Biochemist: The target is a STAS domain-containing protein from Streptomyces: MSSGRGGGLVCVEDTEPIVLRVGGLVEPADAPRLCAELTALLDGAAPGAPAVVDADALVRPGLAAVEALARLRLTAHRLGHPLTVRNAPPDLRALLALLGLADRLLSPPGAPGGRTAGTSASRPGTT

The starting minibinder is: PPYLSAAYYAEKKEYRSLIPSIVSNADRNLDEERRRSPASERARRRKREIRRWGARRMREYAND

This is the structural model for those sequences.
Amino acid sequence: MSSGRGGGLVCVEDTEPIVLRVGGLVEPADAPRLCAELTALLDGAAPGAPAVVDADALVRPGLAAVEALARLRLTAHRLGHPLTVRNAPPDLRALLALLGLADRLLSPPGAPGGRTAGTSASRPGTT
Amino acid sequence: PPYLSAAYYAEKKEYRSLIPSIVSNADRNLDEERRRSPASERARRRKREIRRWGARRMREYAND
């Protein structure tokens, strides 16, 4: 059985991004659900594939939306995936800049981490 | 879901550690805005709002 790459198909770099669309009014209780949804999407994705949160449909994004986005980034990072926010409306961009989060969240994922195998999966010390 | 619990709690703990820096960044940036616009009552109100938000979120996450 071949490893499935014998047909000349090359998918090594530029993997398709995993897109999570986030819309409406985000409340503090939404962040755990959004993180779980992102995790499920990333579970099926190629290792290290970029994650993108599409924020075009957010309604009056405030501090709860910023918290959800920051947690989504941390969730993706802990799973070995870079994350960026796309289509953030101007009021969200301004809020992110005010809070010092614009560079982390709005920067494109052009600088892959290059992390070794990413076995930072924590060994909880119970081995 | 159980397959997420270690990563979920680690992420939650990491976010909690960011909250003070988020508040500090807001304080610094709003202080700069006040220097350029000294009478800005909006900037003063925004600082209070973000400080209260930060304290609330720290309490929420401290009991995890």

Structural biologist: Every structure and every change in binding I describe is a computed prediction, not a measurement.

Biochemist: Step 1 is E14M+R46F. Binder E14 touches target L74 and forms a salt bridge with R78, while binder R46 rests on target L98. Does the variant lose affinity?

Structural biologist: Yes, a large loss is predicted, and no reliable bound arrangement emerges. Losing the charge pair or adding a rigid ring could be responsible, but their effects can't be separated. The starting design remains the running best.

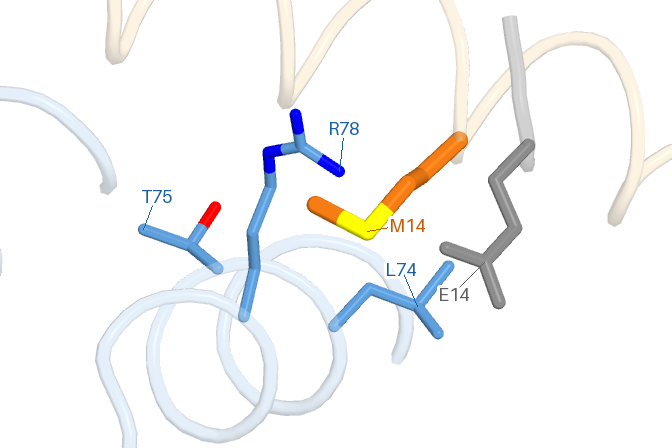
E14M is shown near target L74, T75 and R78, with the old side chain gray, the new one orange and target residues blue. Here and below, any dashes link polar atoms that lie close in one sampled model; a bond that most other predictions lack is treated as absent in the text.

Biochemist: Step 2 is E11R+L30A. Binder E11 pairs with target R71 and touches L74 and T75; binder L30 lies against target L98. Would this variant outcompete the running best?

Structural biologist: No, it is predicted to lose by a wide margin, with no dependable placement on the target. Arginine may repel target R71, and alanine may leave L98 less covered.

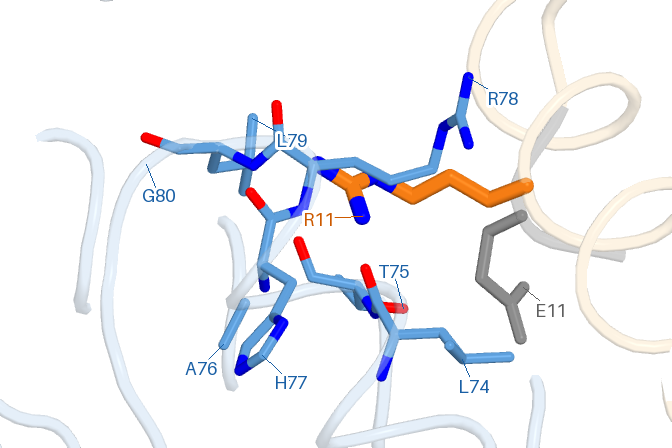
E11R is laid onto the earlier design's pose, near target L74, T75 and R78.

Biochemist: Step 3 is Y15Q+W53I. Binder Y15 hydrogen-bonds to target E67 and touches A70, R71 and L74; binder W53 sits against target L63. Is this likely to hurt the interaction?

Structural biologist: Yes, it is predicted to hurt badly, leaving the binding geometry uncertain. Removing both aromatic rings plausibly costs nonpolar packing, though either replacement could dominate.

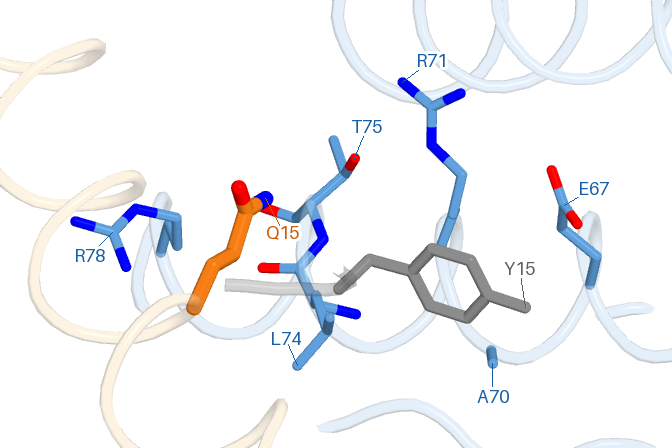
Y15Q is overlaid on the earlier design's pose, beside target E67, A70, R71 and L74.

Biochemist: Step 4 is E11R alone, replacing the glutamate that pairs with target R71. How do you rate it?

Structural biologist: Harmful to predicted binding. Binder R11 lies against target R78, bringing positive charges together, which probably explains the cost. Other contacts shift too: binder Y15 gains a hydrogen bond to target T75, and binder I22 leaves target L101.

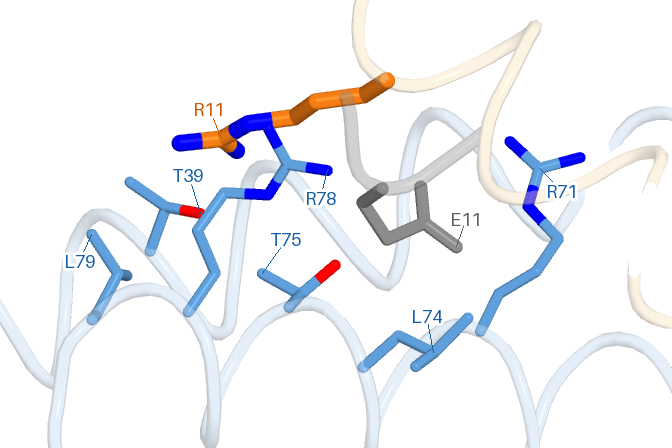
E11R is shown with target R71, L74, T75 and R78.

Biochemist: Step 5 is A10E+R46L. Binder A10 touches target R78, and binder R46 touches target L98. Is affinity lost?

Structural biologist: Yes, predicted affinity falls. Both new side chains only graze those partners, and binder E11 and E14 slip off target L74. Looser packing may be the cause, but neither replacement can be singled out.

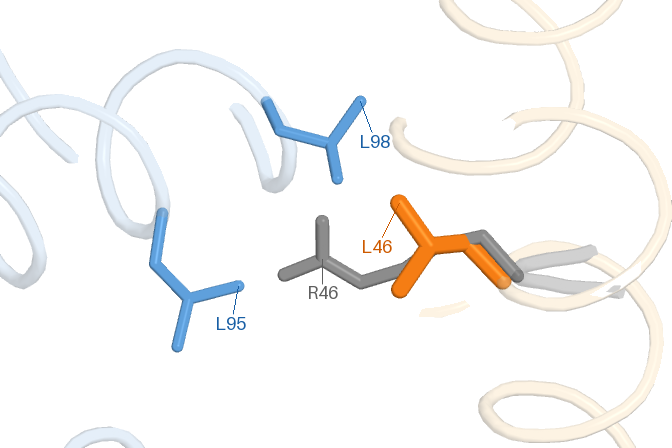
R46L is shown beside target L95 and L98.

Biochemist: Step 6 is Y15M, replacing the tyrosine that contacts target E67, A70, R71 and L74. Would it outcompete the running best?

Structural biologist: Yes, it is predicted to, and it becomes the running best. Binder M15 keeps contact with target R71 and L74 but gives up the hydrogen bond to E67. Binder W53 now reaches target E67, binder E14 loses its salt bridge, and binder R57 approaches target R71. Perhaps a flexible, nonpolar side chain fits here better than a ring or a polar amide.

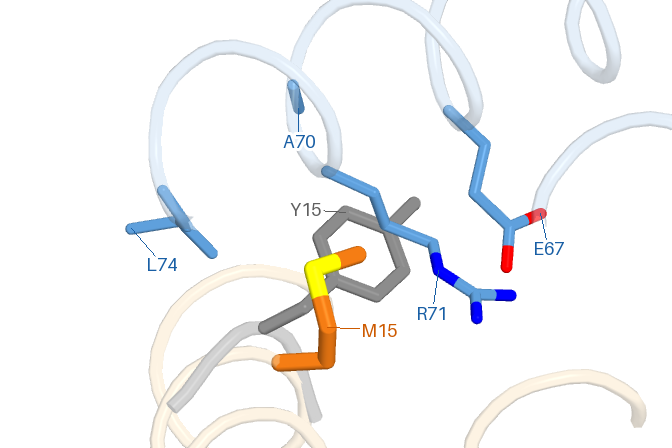
Y15M is shown among target E67, A70, R71 and L74.

Biochemist: Step 7 is A26I+N29Q. Binder A26 only brushes target L98 and L99, and binder N29 hydrogen-bonds to the backbone of L98. Could you tell me whether this hurts?

Structural biologist: Yes, severe harm is predicted, with no trustworthy bound structure. Isoleucine might crowd the target, or the longer glutamine might misplace the hydrogen bond.

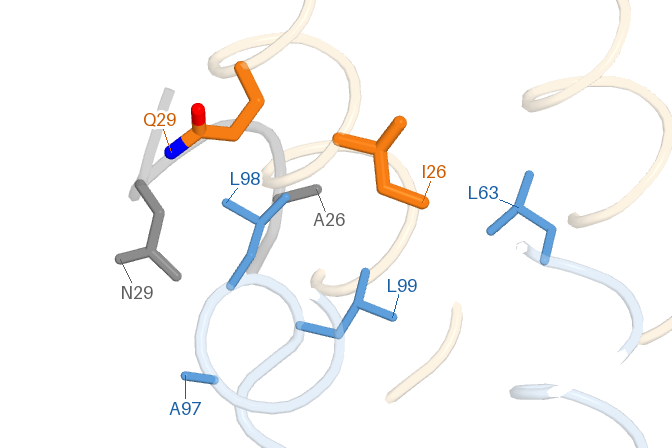
A26I+N29Q is shown near target L63, A97, L98 and L99.

Biochemist: Step 8 is S5P+A39D, in the binder's first helix and a loop, respectively. Neither original residue steadily touches the target. Your rating?

Structural biologist: Neutral, by the prediction. The new residues make no lasting contact either, which probably explains it. They aren't carried forward.

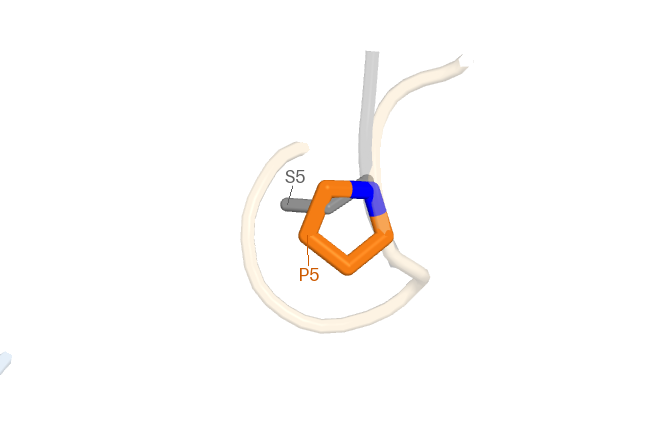
S5P is shown with no target residue near enough to draw.

Biochemist: Step 9 is R57N, in the second helix. Binder R57 forms a salt bridge with target E67 but also sits near positively charged R71. Does the variant lose affinity?

Structural biologist: Yes, the predicted loss is large, and the binder can't be placed reliably. Asparagine is short and uncharged, so losing the pairing with target E67 is a likely cause.

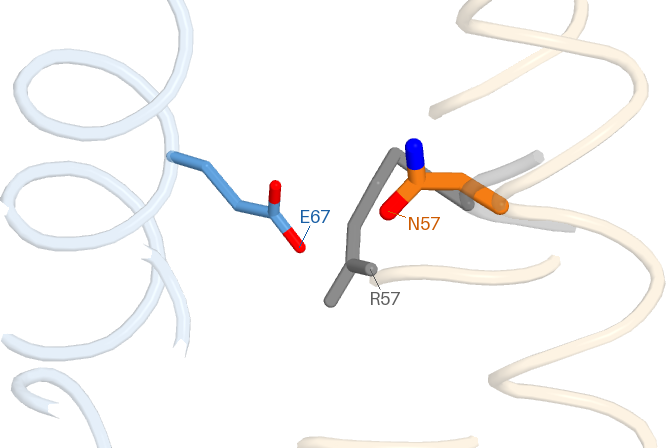
R57N is laid onto the earlier design's pose, beside target E67.

Biochemist: Step 10 is S40D+R57K. Binder S40 is a loop residue without steady target contact, and R57 is that same partner of target E67. Would this outcompete the running best?

Structural biologist: Yes, it is expected to, so both replacements join Y15M in the running best. Binder K57 keeps the salt bridge without the close approach to target R71, while binder D40 has no lasting contact. Less repulsion could explain the gain, although lysine isn't tested alone. Meanwhile, binder E60 comes near like-charged target E67, and binder N25 loses its hydrogen bond to the backbone of target L99.

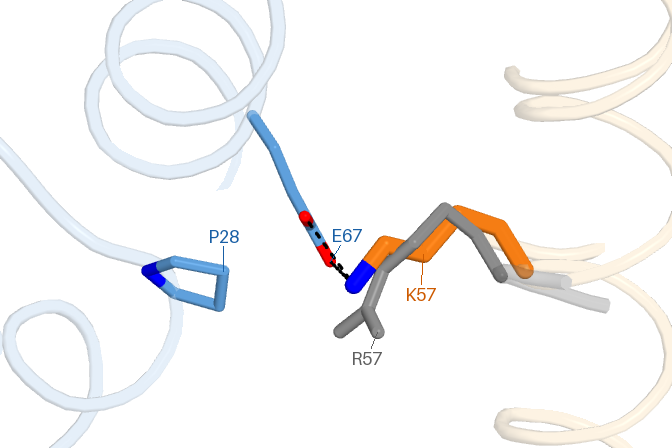
R57K is shown with target P28 and E67.

Biochemist: Step 11 is S21E+N29K. Binder S21 has no steady partner, and binder N29 bonds to the backbone of target L98. Is this likely to hurt?

Structural biologist: No, the predicted interaction stays about the same, and neither is kept. Binder E21 forms a salt bridge with target R104; binder K29 touches target L98 and hydrogen-bonds to the backbone of A97. The new backbone bond may stand in for the old.

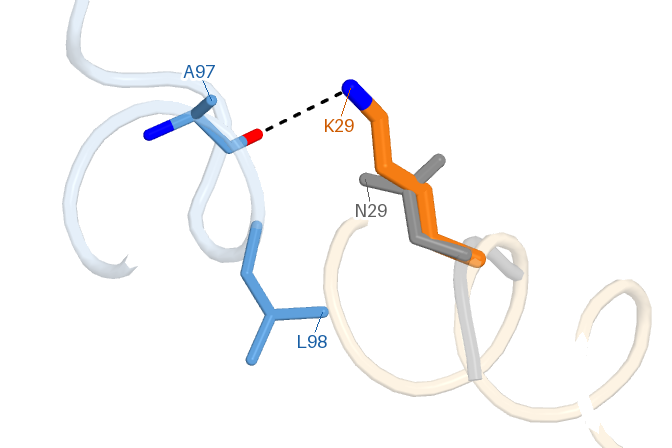
N29K is shown beside target A97 and L98.

Biochemist: Step 12 is E14Q. Binder E14 now just rests against target L74. How does that rate?

Structural biologist: Most likely neutral for predicted binding, so it isn't kept. Binder Q14 still touches target L74, though binder I50 leaves target L63. With the salt bridge already gone, the charge seems dispensable.

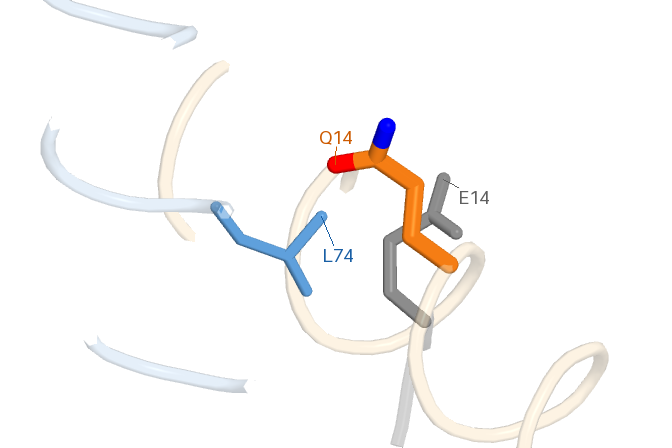
E14Q is shown against target L74.

Biochemist: Step 13 is K57R+Y61V. Binder K57 pairs with target E67, which binder Y61 also touches and hydrogen-bonds to. Does affinity drop?

Structural biologist: Yes, modelled affinity drops. Binder R57 keeps the salt bridge but again nears target R71, and binder V61 makes no steady contact. Renewed repulsion, the missing tyrosine or both may be responsible.

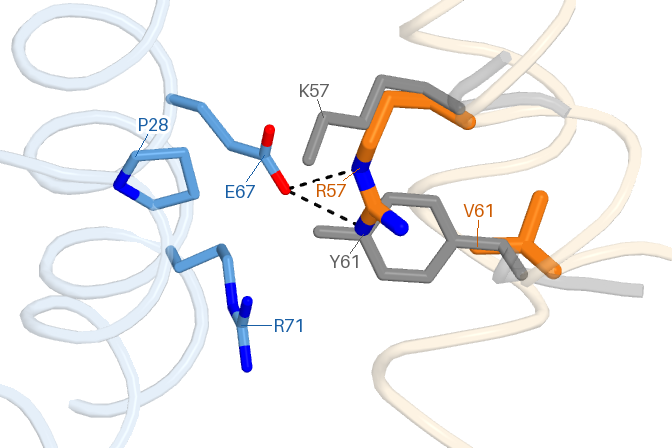
K57R+Y61V is shown with target P28, E67 and R71.

Biochemist: Step 14 is S21E alone, replacing that serine with no steady partner. Would it outcompete the running best?

Structural biologist: Plausibly not; they are predicted to be evenly matched, so serine stays. The salt bridge to target R104 appears again, perhaps barely repaying the cost of drawing both charges away from water.

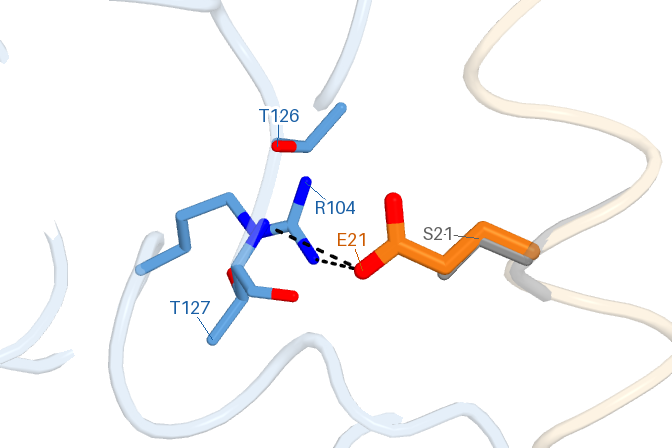
S21E is shown near target R104, T126 and T127.

Biochemist: Step 15 is R46Q. Binder R46 now only skims target L95 and L98. Would you expect it to hurt?

Structural biologist: No, predicted binding holds level, and the running best stands. Binder Q46 settles against target L98, suggesting that this design doesn't need a positive charge there.

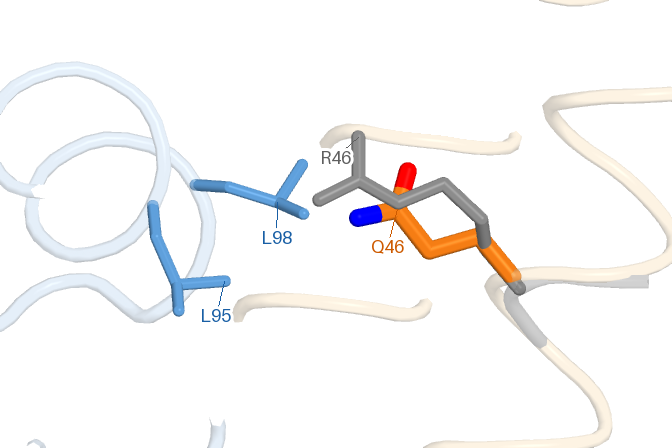
R46Q is shown beside target L95 and L98.

Biochemist: Step 16 is E11M. Binder E11 lies along target R71 and forms a salt bridge with it. Your rating?

Structural biologist: Neutral in the prediction, and not kept. Binder M11 still lies along target R71, which gains a hydrogen bond from binder Y61. Considering E11R too, avoiding positive charge here may matter more than keeping the salt bridge.

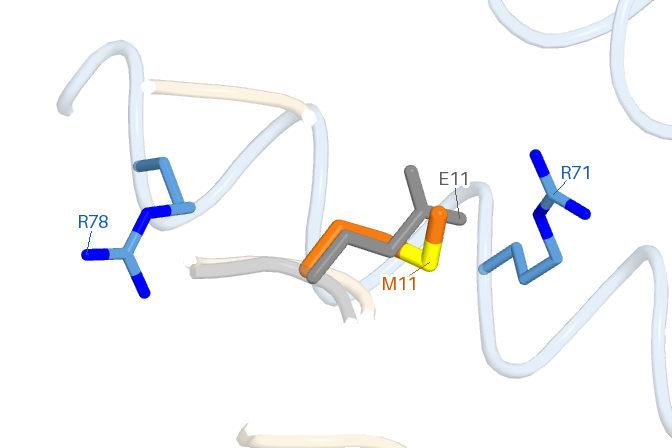
E11M is shown with target R71 and R78.

Biochemist: Step 17 is I22V. Binder I22 nestles against target L99 and L101. Does the variant lose affinity?

Structural biologist: No, predicted affinity is preserved, and the running best is unchanged. Valine reaches both leucines, so it seems large enough. Binder N25 and A26 also gain hydrogen bonds to the target's backbone.

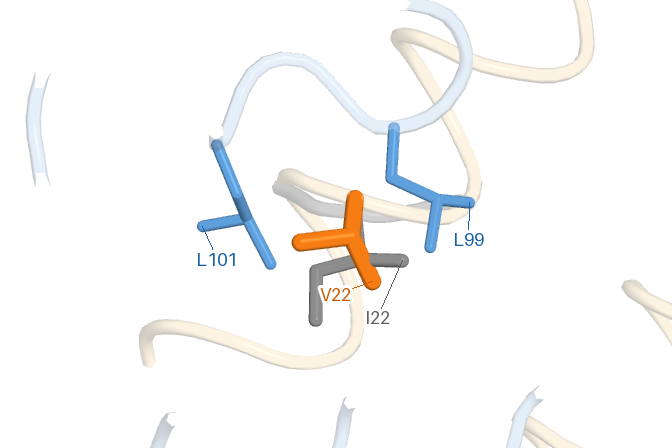
I22V is shown against target L99 and L101.

Biochemist: Step 18 is E14Q+N63Q. Binder E14 touches target L74, while binder N63, in the tail, has no steady contact. Would this beat the running best?

Structural biologist: Plausibly not; the predictions are about even, and neither is kept. Binder Q14 retains its contact and Q63 gains none. Binder E11 picks up a salt bridge to target R78 but loses packing against R71, changes that may offset each other.

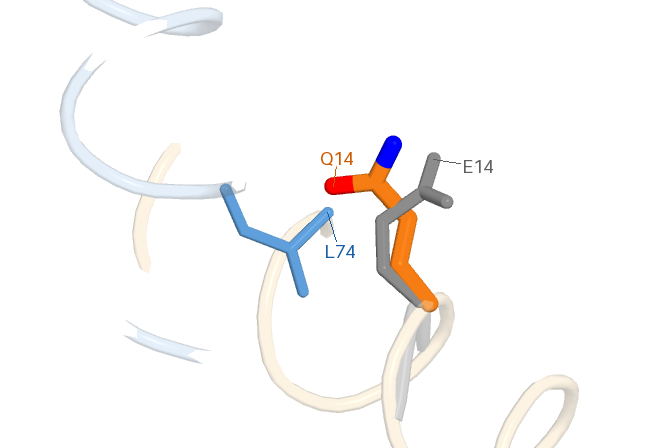
E14Q is shown beside target L74.

Biochemist: Step 19 is L18I. Binder L18 lightly brushes target A70, L101 and R104. Is it likely to hurt the interaction?

Structural biologist: No, the interaction is expected to stay much the same, so leucine remains. Binder I18 rests on target L74, but the contacts don't explain why that brings no gain.

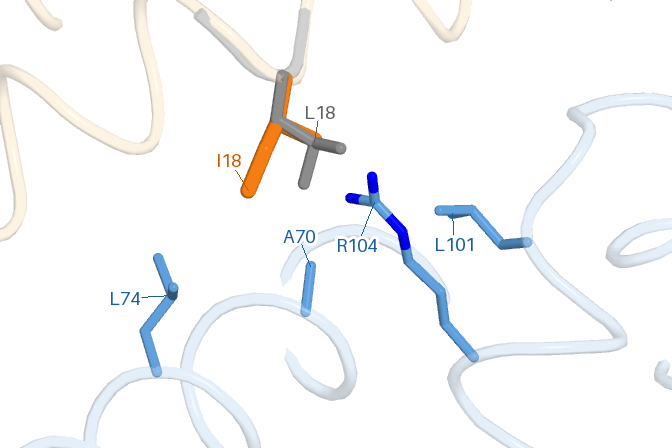
L18I is shown among target A70, L74, L101 and R104.

Biochemist: Which design is best overall?

Structural biologist: Y15M+S40D+R57K, which is predicted to bind far better than the start and has a confidently modelled interface: PPYLSAAYYAEKKEMRSLIPSIVSNADRNLDEERRRSPADERARRRKREIRRWGARKMREYAND

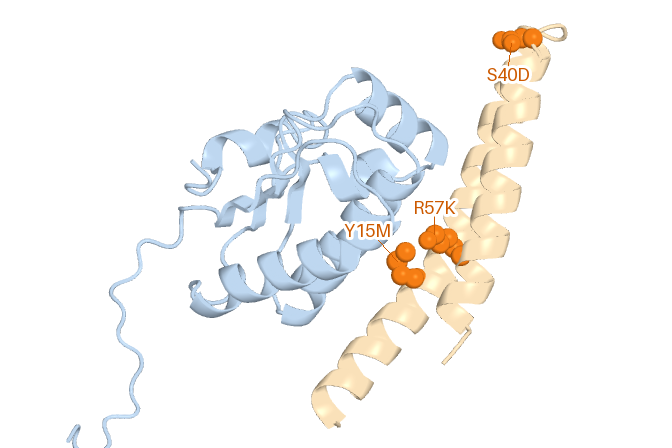
The whole final complex is shown with the target pale blue, the binder pale orange and the side chains of Y15M+S40D+R57K as orange spheres.

Biochemist: What does this target want from a binder?

Structural biologist: The predictions favor helices that cover its leucines while respecting its charges. On the binder's first helix, they favor flexible, nonpolar methionine at 15 against target R71 and L74, the only replacement that helps when tried alone. Position 11 accepts glutamate or methionine, 14 glutamate or glutamine, and 22 isoleucine or valine against target L99 and L101. Binder N25, N29 and L30 cover target L98 through G100, with a hydrogen-bond donor at 29 reaching the backbone.

On the second helix, binder E49, I50 and W53 cover target L63, while binder K57 and Y61 hold target E67. The predictions favor a long, positive side chain at 57, possibly lysine over arginine.

They disfavor arginine at binder position 11 and asparagine at 57, and give no reward for an added salt bridge at 21. The paired replacements are less conclusive, but suggest caution about shrinking binder L30, W53 or Y61, enlarging A26, or placing a bulky nonpolar residue at 46.